How does a binder grip a surface where broad tryptophan rings lie among charged glutamates and lysines? The rings offer nonpolar area to cover, while the charges are costly to take out of water without a partner. That is the problem posed by this site on an SH3 domain-containing protein from Flavobacteriales, and the binder here is a nanobody (VHH).

The target, possibly one domain of the full protein: MKIKLLKILEDYKTKYENPMVLNIGEKVKLGQEEKEEKWKGWIWAESATNQGWVPIQILALGEDNKTATILEFYSSKELNVKKGDLVEKIKSLNGWTWVKNLKTGNEGWIPDEIIG

The starting nanobody, our first lead: DVQLVESGGGLVQPGGSLRLSCAASGRTVSRDAVGWFRQAPGKAREFVVAINYGGTTEDAVSLEGRFTISRDNAKNTVYLQINSLRPEDTAVYYCASLPPGPFTLSTEEEDYDYWGQGTLVTVSS

Co-folded model of the target and the binder:
């Protein structure tokens, strides 16, 4: 498998780090939303330890669409990057890309609009 | 995708209070995190307070709890209540929104996608 390298087009910095971590098979409670109005592939979920937006692609919805089982490991961690950095693309979901910084080995989400 | 317009700024005496509004149009921001930032003359823009969909708030510790954020989803509007105003609170106040994504909240302006034009608060002696 070939590594997909991306170039960072502008600095991206975050200071708030309270990532949601969800393991395969974990059950979550979905937020109270109108059923037809999921925000561009993100749905609110509450785990035993945290709450946050989760990609719909990793959920197996339960009855009534009020609960779900997690289908793959998920972390909401962001990554600080600078213009010109090279990163390895790992996956993209719903306007965000999970990357690995080649200098540090650190991984996290960055928004698609800063990637070349 | 969304337009944000701040209002409620003006001239106020030290020790006074003021409520700023951030009215959203184009779409609802009920699921977005909404933050307030401010920029004093000659200074970098700084974080003030934010609220997320789940109701969690975060505020800048240096502001000593004088700034309270709230939202009225029926009006598609977010408010900033500023109490015990001091001359150093003089700044242009901006609201900003962060649509759903991997985080639910942020203290960093780079995370926010949409910004208002700002409203000026002047605290005089």
């Amino acid at each position: 498998m070939k590594i997909k390298l991306l170039k960072i087009l502008e600095d991206y910095k975050t200071k708030y780090e309270n990532p949601m971590v969800l393991n395969i098979g974990e059950k979550v409670k979905l937020g109270q939303e109108e059923k037809e109005e999921k925000w561009k592939g993100w749905i609110w979920a509450e785990s035993a330890t945290n709450q946050g937006w989760v990609p719909i692609q990793i959920l197996a919805l339960g009855e009534d669409n009020k609960t779900a089982t997690i289908l793959e490991f998920y972390s909401s961690k962001e990554l600080n990057v600078k213009k010109g950095d090279l990163v390895e693309k790992i996956k993209s979901l719903n306007g965000w890309t999970w990357v690995k910084n080649l200098k540090t080995g650190n991984e996290g989400w960055i928004p698609d609009e800063i990637i070349g | 995708d969304v337009q944000l317009v701040e209002s409620g700024g003006g001239l106020v005496q030290p020790g006074g209070s003021l409520r700023l509004s951030c009215a959203a149009s184009g779409r609802t921001v009920s699921r977005d995190a909404v933050g307030w930032f401010r920029q004093a003359p000659g200074k970098a823009r700084e974080f003030v307070v934010a609220i997320n969909y789940g109701g969690t708030t975060e505020d800048a510790v240096s502001l000593e709890g004088r700034f309270t954020i709230s939202r009225d989803n029926a009006k598609n509007t977010v408010y900033l209540q500023i109490n015990s105003l001091r001359p150093e609170d003089t700044a242009v106040y901006y609201c900003a929104s962060l649509p759903p994504g991997p985080f639910t909240l942020s203290t960093e302006e780079e995370d926010y996608d949409y910004w208002g034009q700002g409203t000026l608060v002047t605290v005089s002696s």

Every structure here is predicted, and every binding outcome is computed from those structures rather than measured. Residues are numbered sequentially along each chain, not by an antibody scheme, and edits are always to the binder.

Q: What happens with T56→S/T107→N, two polar swaps in CDR2 and CDR3?

A: The modelled interaction gets much weaker. In the current lead, T56 only grazes target Q51, and T107 target K15, yet the variant cannot be placed reliably on the target. Such light contacts do not explain so large a loss.

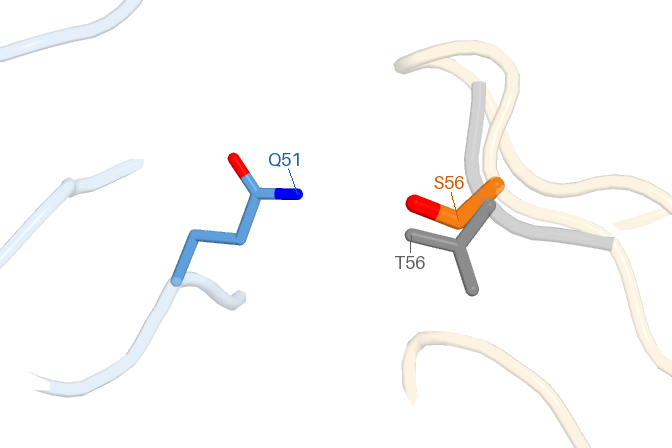
T56→S is overlaid on the earlier pose beside target Q51, with the old side chain gray, the new one orange and the target blue. Throughout, dashed lines are the polar contacts of just the one model drawn; a bond that most other predictions lack is treated as absent in the text.

Q: How does P99→K/S106→M/E110→W, with three larger side chains in CDR3, fare?

A: It is predicted to be very damaging. P99 normally rests on target W39, while S106 brushes target T14 and E110 skims target Y12 and K13. No dependable binding mode remains. Losing proline's rigidity or adding bulk could be responsible, but the edits cannot be separated.

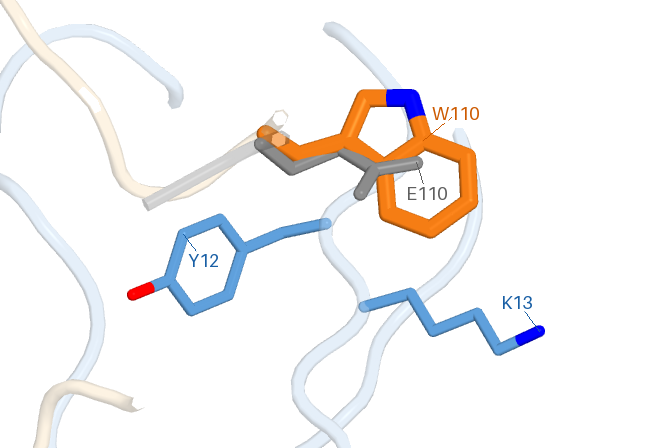
E110→W is overlaid on the earlier pose near target Y12 and K13.

Q: What about G101→P alone, between two CDR3 prolines?

A: The calculation strongly disfavors it. G101 lightly touches target W42, W53 and W96, and with proline the complex becomes uncertain. Glycine can adopt backbone angles closed to proline, so the loop may need that freedom, or simply the space, to fit among the rings.

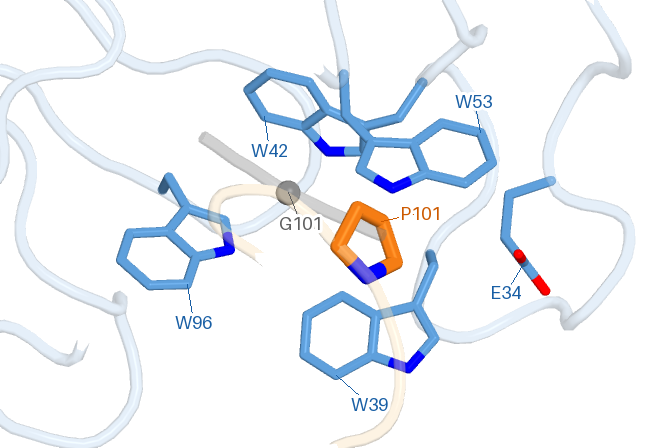
G101→P is shown with target E34, W39, W42, W53 and W96.

Q: What do the branched hydrophobic residues of P100→I/T104→V do in CDR3?

A: They are predicted to weaken binding greatly. P100 lies against target W39, W42 and W53, and T104 against target W44, G52 and W53. The variant has no convincing placement, which suggests that nonpolar character alone is not enough for this aromatic surface.

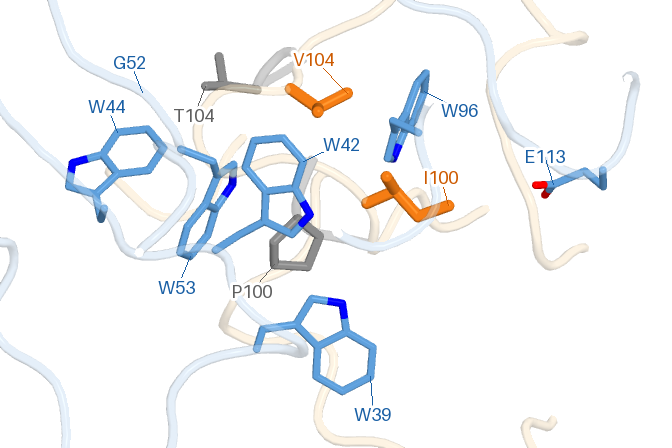
P100→I/T104→V is overlaid on the earlier pose among target residues including W39, W42, W44 and W53.

Q: And L105→I, which swaps a CDR3 residue for its isomer?

A: This edit is predicted to be very harmful. Leucine leans on target Y16, whereas the isoleucine variant finds no reliable fit. Branching closer to the backbone may disturb the loop, though the contact alone does not account for the size of the effect.

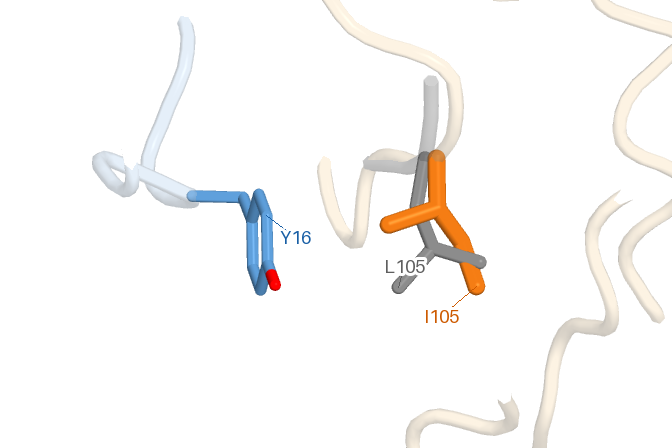
L105→I is overlaid on the earlier pose beside target Y16.

Q: What follows from R27→K/T56→R/P102→V, one edit in each CDR?

A: A far weaker modelled interaction results, so the starting design remains the current lead. R27 lies on target W39 and T56 near target Q51. P102 nestles among target W42, S76, W96 and W109, its backbone hydrogen-bonded to S76. The variant's position is unresolved, and disturbing that pocket is one plausible cause.

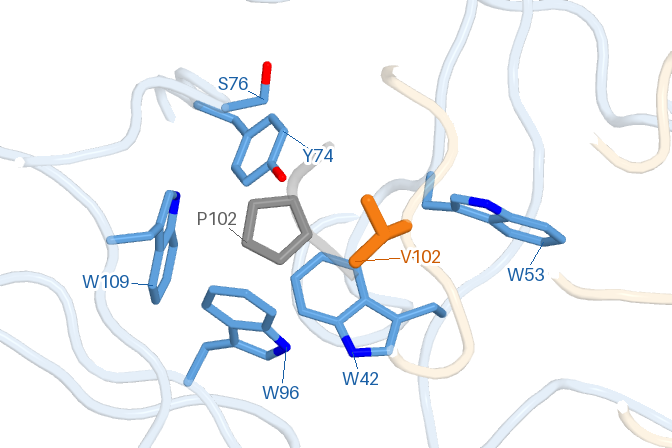
P102→V is overlaid on the earlier pose, with target residues including W42, S76, W96 and W109.

Q: What if CDR3 takes two serines, F103→S/T104→S?

A: The modelled interaction gets stronger, and this variant becomes the current lead. F103 lay against target T14 and E78, whereas S103 hydrogen-bonds to E78 through both backbone and side chain. A carboxylate probably suits these donors better than a phenyl ring. S104 keeps target W44 but gives up G52 and W53. Elsewhere, binder R27 gains salt bridges to target E34 and E36, so the benefit may be spread out, and neither edit earns it alone.

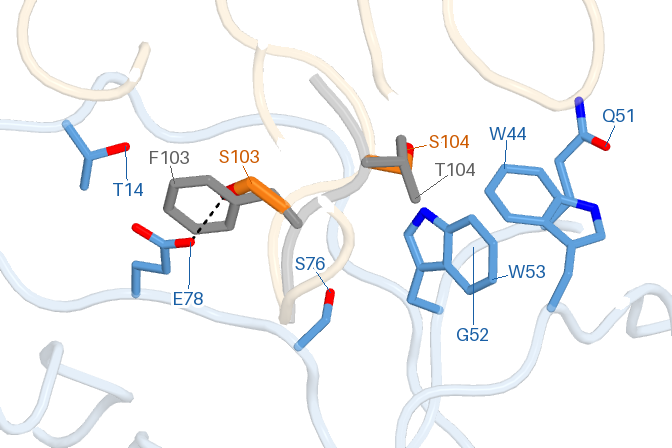
F103→S/T104→S is shown with target residues including T14, W44, W53 and E78.

Q: From there, how does S103→T/L105→R in CDR3 do?

A: It is heavily disfavored by the calculation. T103 touches target E78 and keeps a side-chain hydrogen bond to it, but loses the backbone one. Position 105 trades a faint contact with target E17 for one with Y16. Binder R27 also loses its salt bridge to target E34, while binder Y53 and P102 slip off target Q32 and E78 respectively, hinting at a wider loosening.

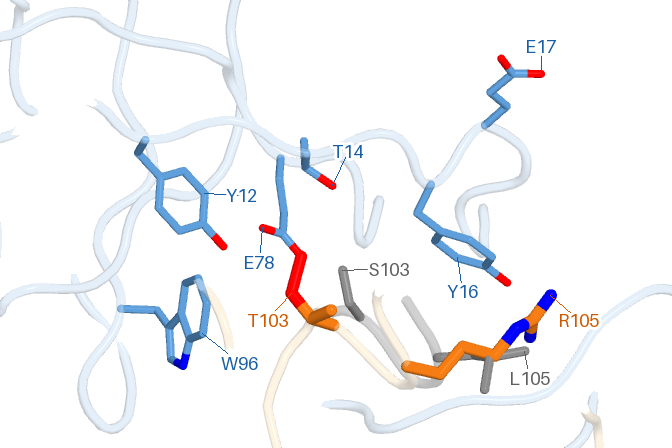
S103→T/L105→R is shown with target residues including Y16, E17 and E78.

Q: What comes of Y53→F/L105→G/E108→N, spanning CDR2 and CDR3?

A: Predicted binding weakens sharply. In the current lead, Y53 covers target Q32, W44 and W53, and L105 just reaches target E17. E108 runs along target K13, T14 and K15, forming a salt bridge with K13. The variant removes a hydroxyl, a nonpolar side chain and a charge at once, and leaves no trustworthy complex to show which matters.

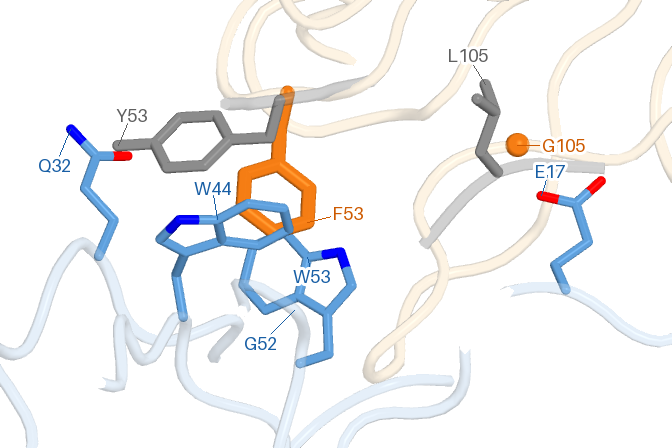
Y53→F/L105→G is overlaid on the earlier pose with target E17, Q32, W44, G52 and W53.

Q: What does reversing a CDR3 charge with D113→K do?

A: It is predicted to be highly advantageous, and joins the two serines in the current lead. The aspartate hardly reached target W39. The lysine lies against that ring and forms a salt bridge with target E113. Its hydrocarbon stem and positive tip seem well matched to a tryptophan beside an acid. Binder Y114 also gains a hydrogen bond to target W39, and binder R31 settles against target E34.

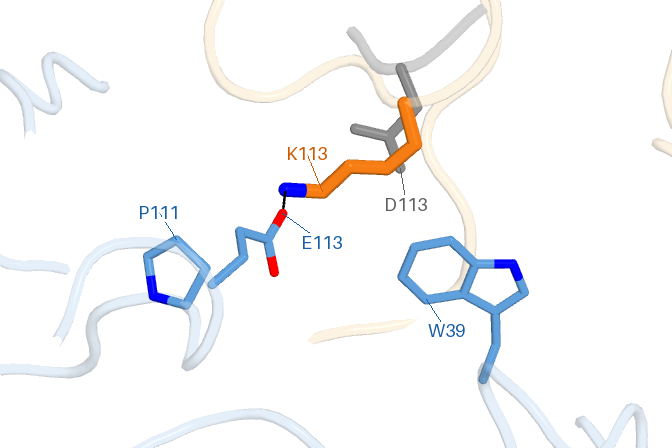
D113→K is shown with target W39, P111 and E113.

Q: How do aliphatic residues in all three CDRs, R31→L/Y53→I/P102→L, fare?

A: Together they are predicted to be severely damaging. R31 hydrogen-bonds to target Q32, pairs with the charge of E34 and rests on W53, and leucine cannot supply those polar bonds. Binder Y53 and P102 both set rings against target tryptophans. With all three replaced, no credible arrangement emerges, and any of the edits could contribute.

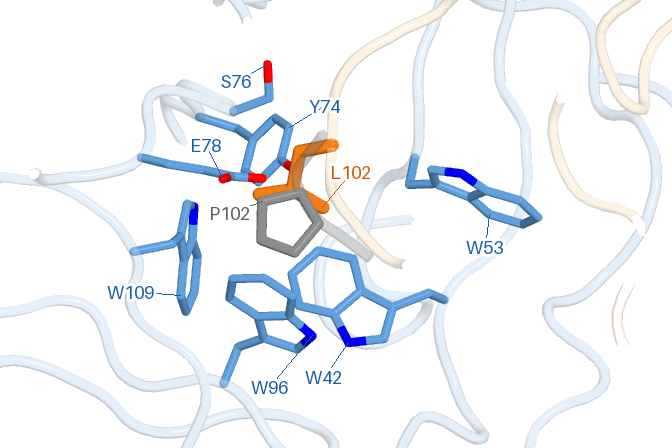
P102→L is shown with target residues including W42, E78, W96 and W109.

Q: What about the single CDR3 edit P102→R?

A: The modelled interaction becomes far weaker. Proline fits among target W42, S76, E78, W96 and W109, but with arginine the binder has no well-defined position. Although arginine could in principle pair with E78, the pocket appears to prefer a compact ring, which also constrains the loop's backbone.

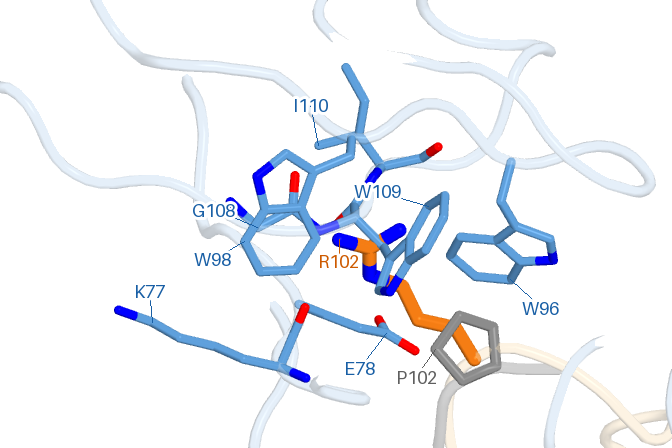
P102→R is overlaid on the earlier pose near target residues including E78, W96, W98 and W109.

Q: What is the effect of R31→F/P102→S/D111→T in CDR1 and CDR3?

A: The calculation disfavors it by a wide margin. The edits remove the charge that R31 offers target E34 and the proline in the tryptophan pocket. They also alter D111, which hydrogen-bonds to target Y12 and T14. The resulting complex is too uncertain to read, and no single edit can be blamed.

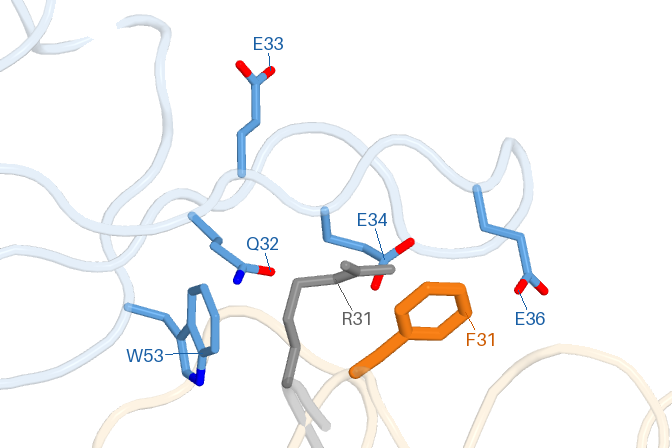
R31→F is overlaid on the earlier pose with target Q32, E33, E34, E36 and W53.

Q: And R31→H/E108→N, in the same two loops?

A: The pair is predicted to be tolerated, with about no change, so the current lead stays. H31 keeps the contacts with target Q32 and W53, and replaces the salt bridge to E34 with a hydrogen bond. N108 covers less of target K13 to K15, but still touches T14 and hydrogen-bonds to the K13 backbone. These polar bonds may make up for what is lost.

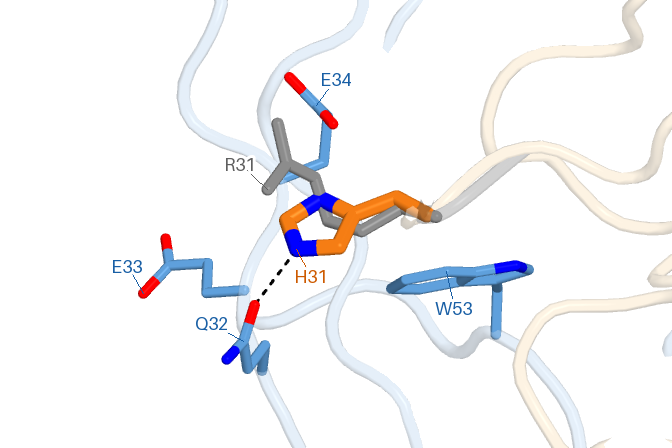
R31→H is shown with target Q32, E33, E34 and W53.

Q: How does V34→M/S103→G/D111→G, with a methionine in CDR1 and two glycines in CDR3, turn out?

A: It is predicted to strengthen binding, and all three edits enter the current lead. Position 34 has no lasting contact with the target before or after. G103 loses the side-chain hydrogen bond to target E78 but retains the backbone one. G111 gives up hydrogen bonds to target Y12 and T14, but also removes a negative charge near E78.

Meanwhile, binder S106 and T107 gain hydrogen bonds to target T14 and the K15 backbone respectively, and binder E58 meets target Y16. Less repulsion and a resettled loop are plausible reasons, though no edit is isolated.

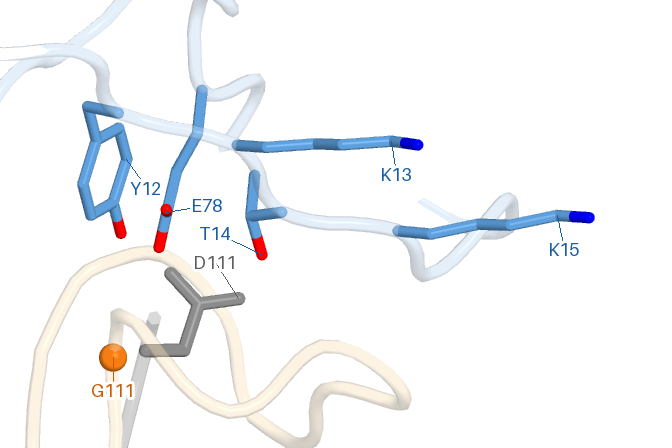
D111→G is shown with target Y12, K13, T14, K15 and E78.

Q: What happens with Y53→R in CDR2?

A: The modelled interaction gets much weaker, and the edit is dropped. Arginine still lies on target W44 and W53, but both it and binder R31 stop packing against target Q32, while binder P100 gains target W39. Tyrosine's flat ring may fit this patch better, although these modest shifts only partly explain the loss.

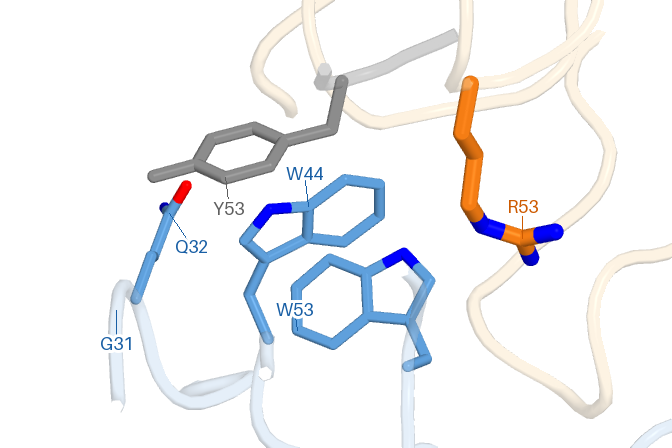
Y53→R is shown with target G31, Q32, W44 and W53.

The best design overall carries V34→M/F103→G/T104→S/D111→G/D113→K. The calculation favors it greatly over the start and models its interface with confidence.

Its sequence: DVQLVESGGGLVQPGGSLRLSCAASGRTVSRDAMGWFRQAPGKAREFVVAINYGGTTEDAVSLEGRFTISRDNAKNTVYLQINSLRPEDTAVYYCASLPPGPGSLSTEEEGYKYWGQGTLVTVSS

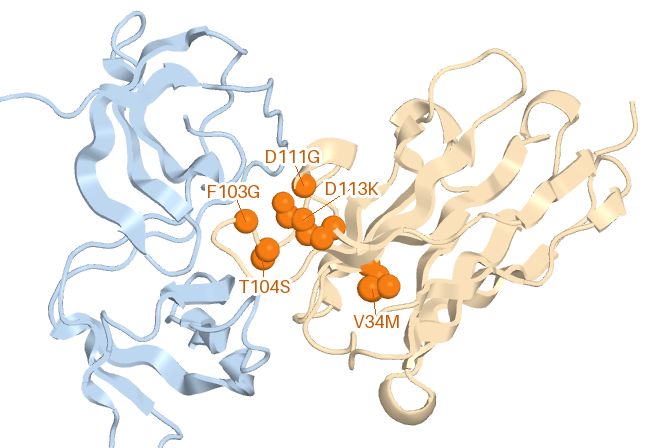
The whole final complex shows the target in pale blue and the binder in pale orange, with side chains that differ from the start as orange spheres.

Against this target, the predictions favor a compact CDR3 among the tryptophans. Binder P99 rests on target W39, P100 on target W42 and W53, and P102 in the pocket lined by target W42, W96 and W109, with glycine at binder position 101. Small residues follow: glycine or serine at 103, whose backbone bonds to target E78, and serine at 104 against target W44. Binder L105 meets target Y16, and the polar binder residues 106 to 108 follow target K13 to K15.

Around that core, the predictions favor an aromatic Y53 on the binder and charges that complement the target's acids. The clearest case is binder K113, which reaches target W39 and E113. Binder R27 and R31 both pair with target E34, though histidine at 31 is tolerated alongside asparagine at 108. Glycine in place of the acid at 111 is also favored, at least in combination.

The edits to avoid, according to the calculation, are proline at 101, arginine at 53 or 102, isoleucine at 105 and a return to aspartate at 113. Every variant that replaces P99, P100 or P102 is also predicted to bind much more weakly, so although most carry other edits too, those rings are best kept.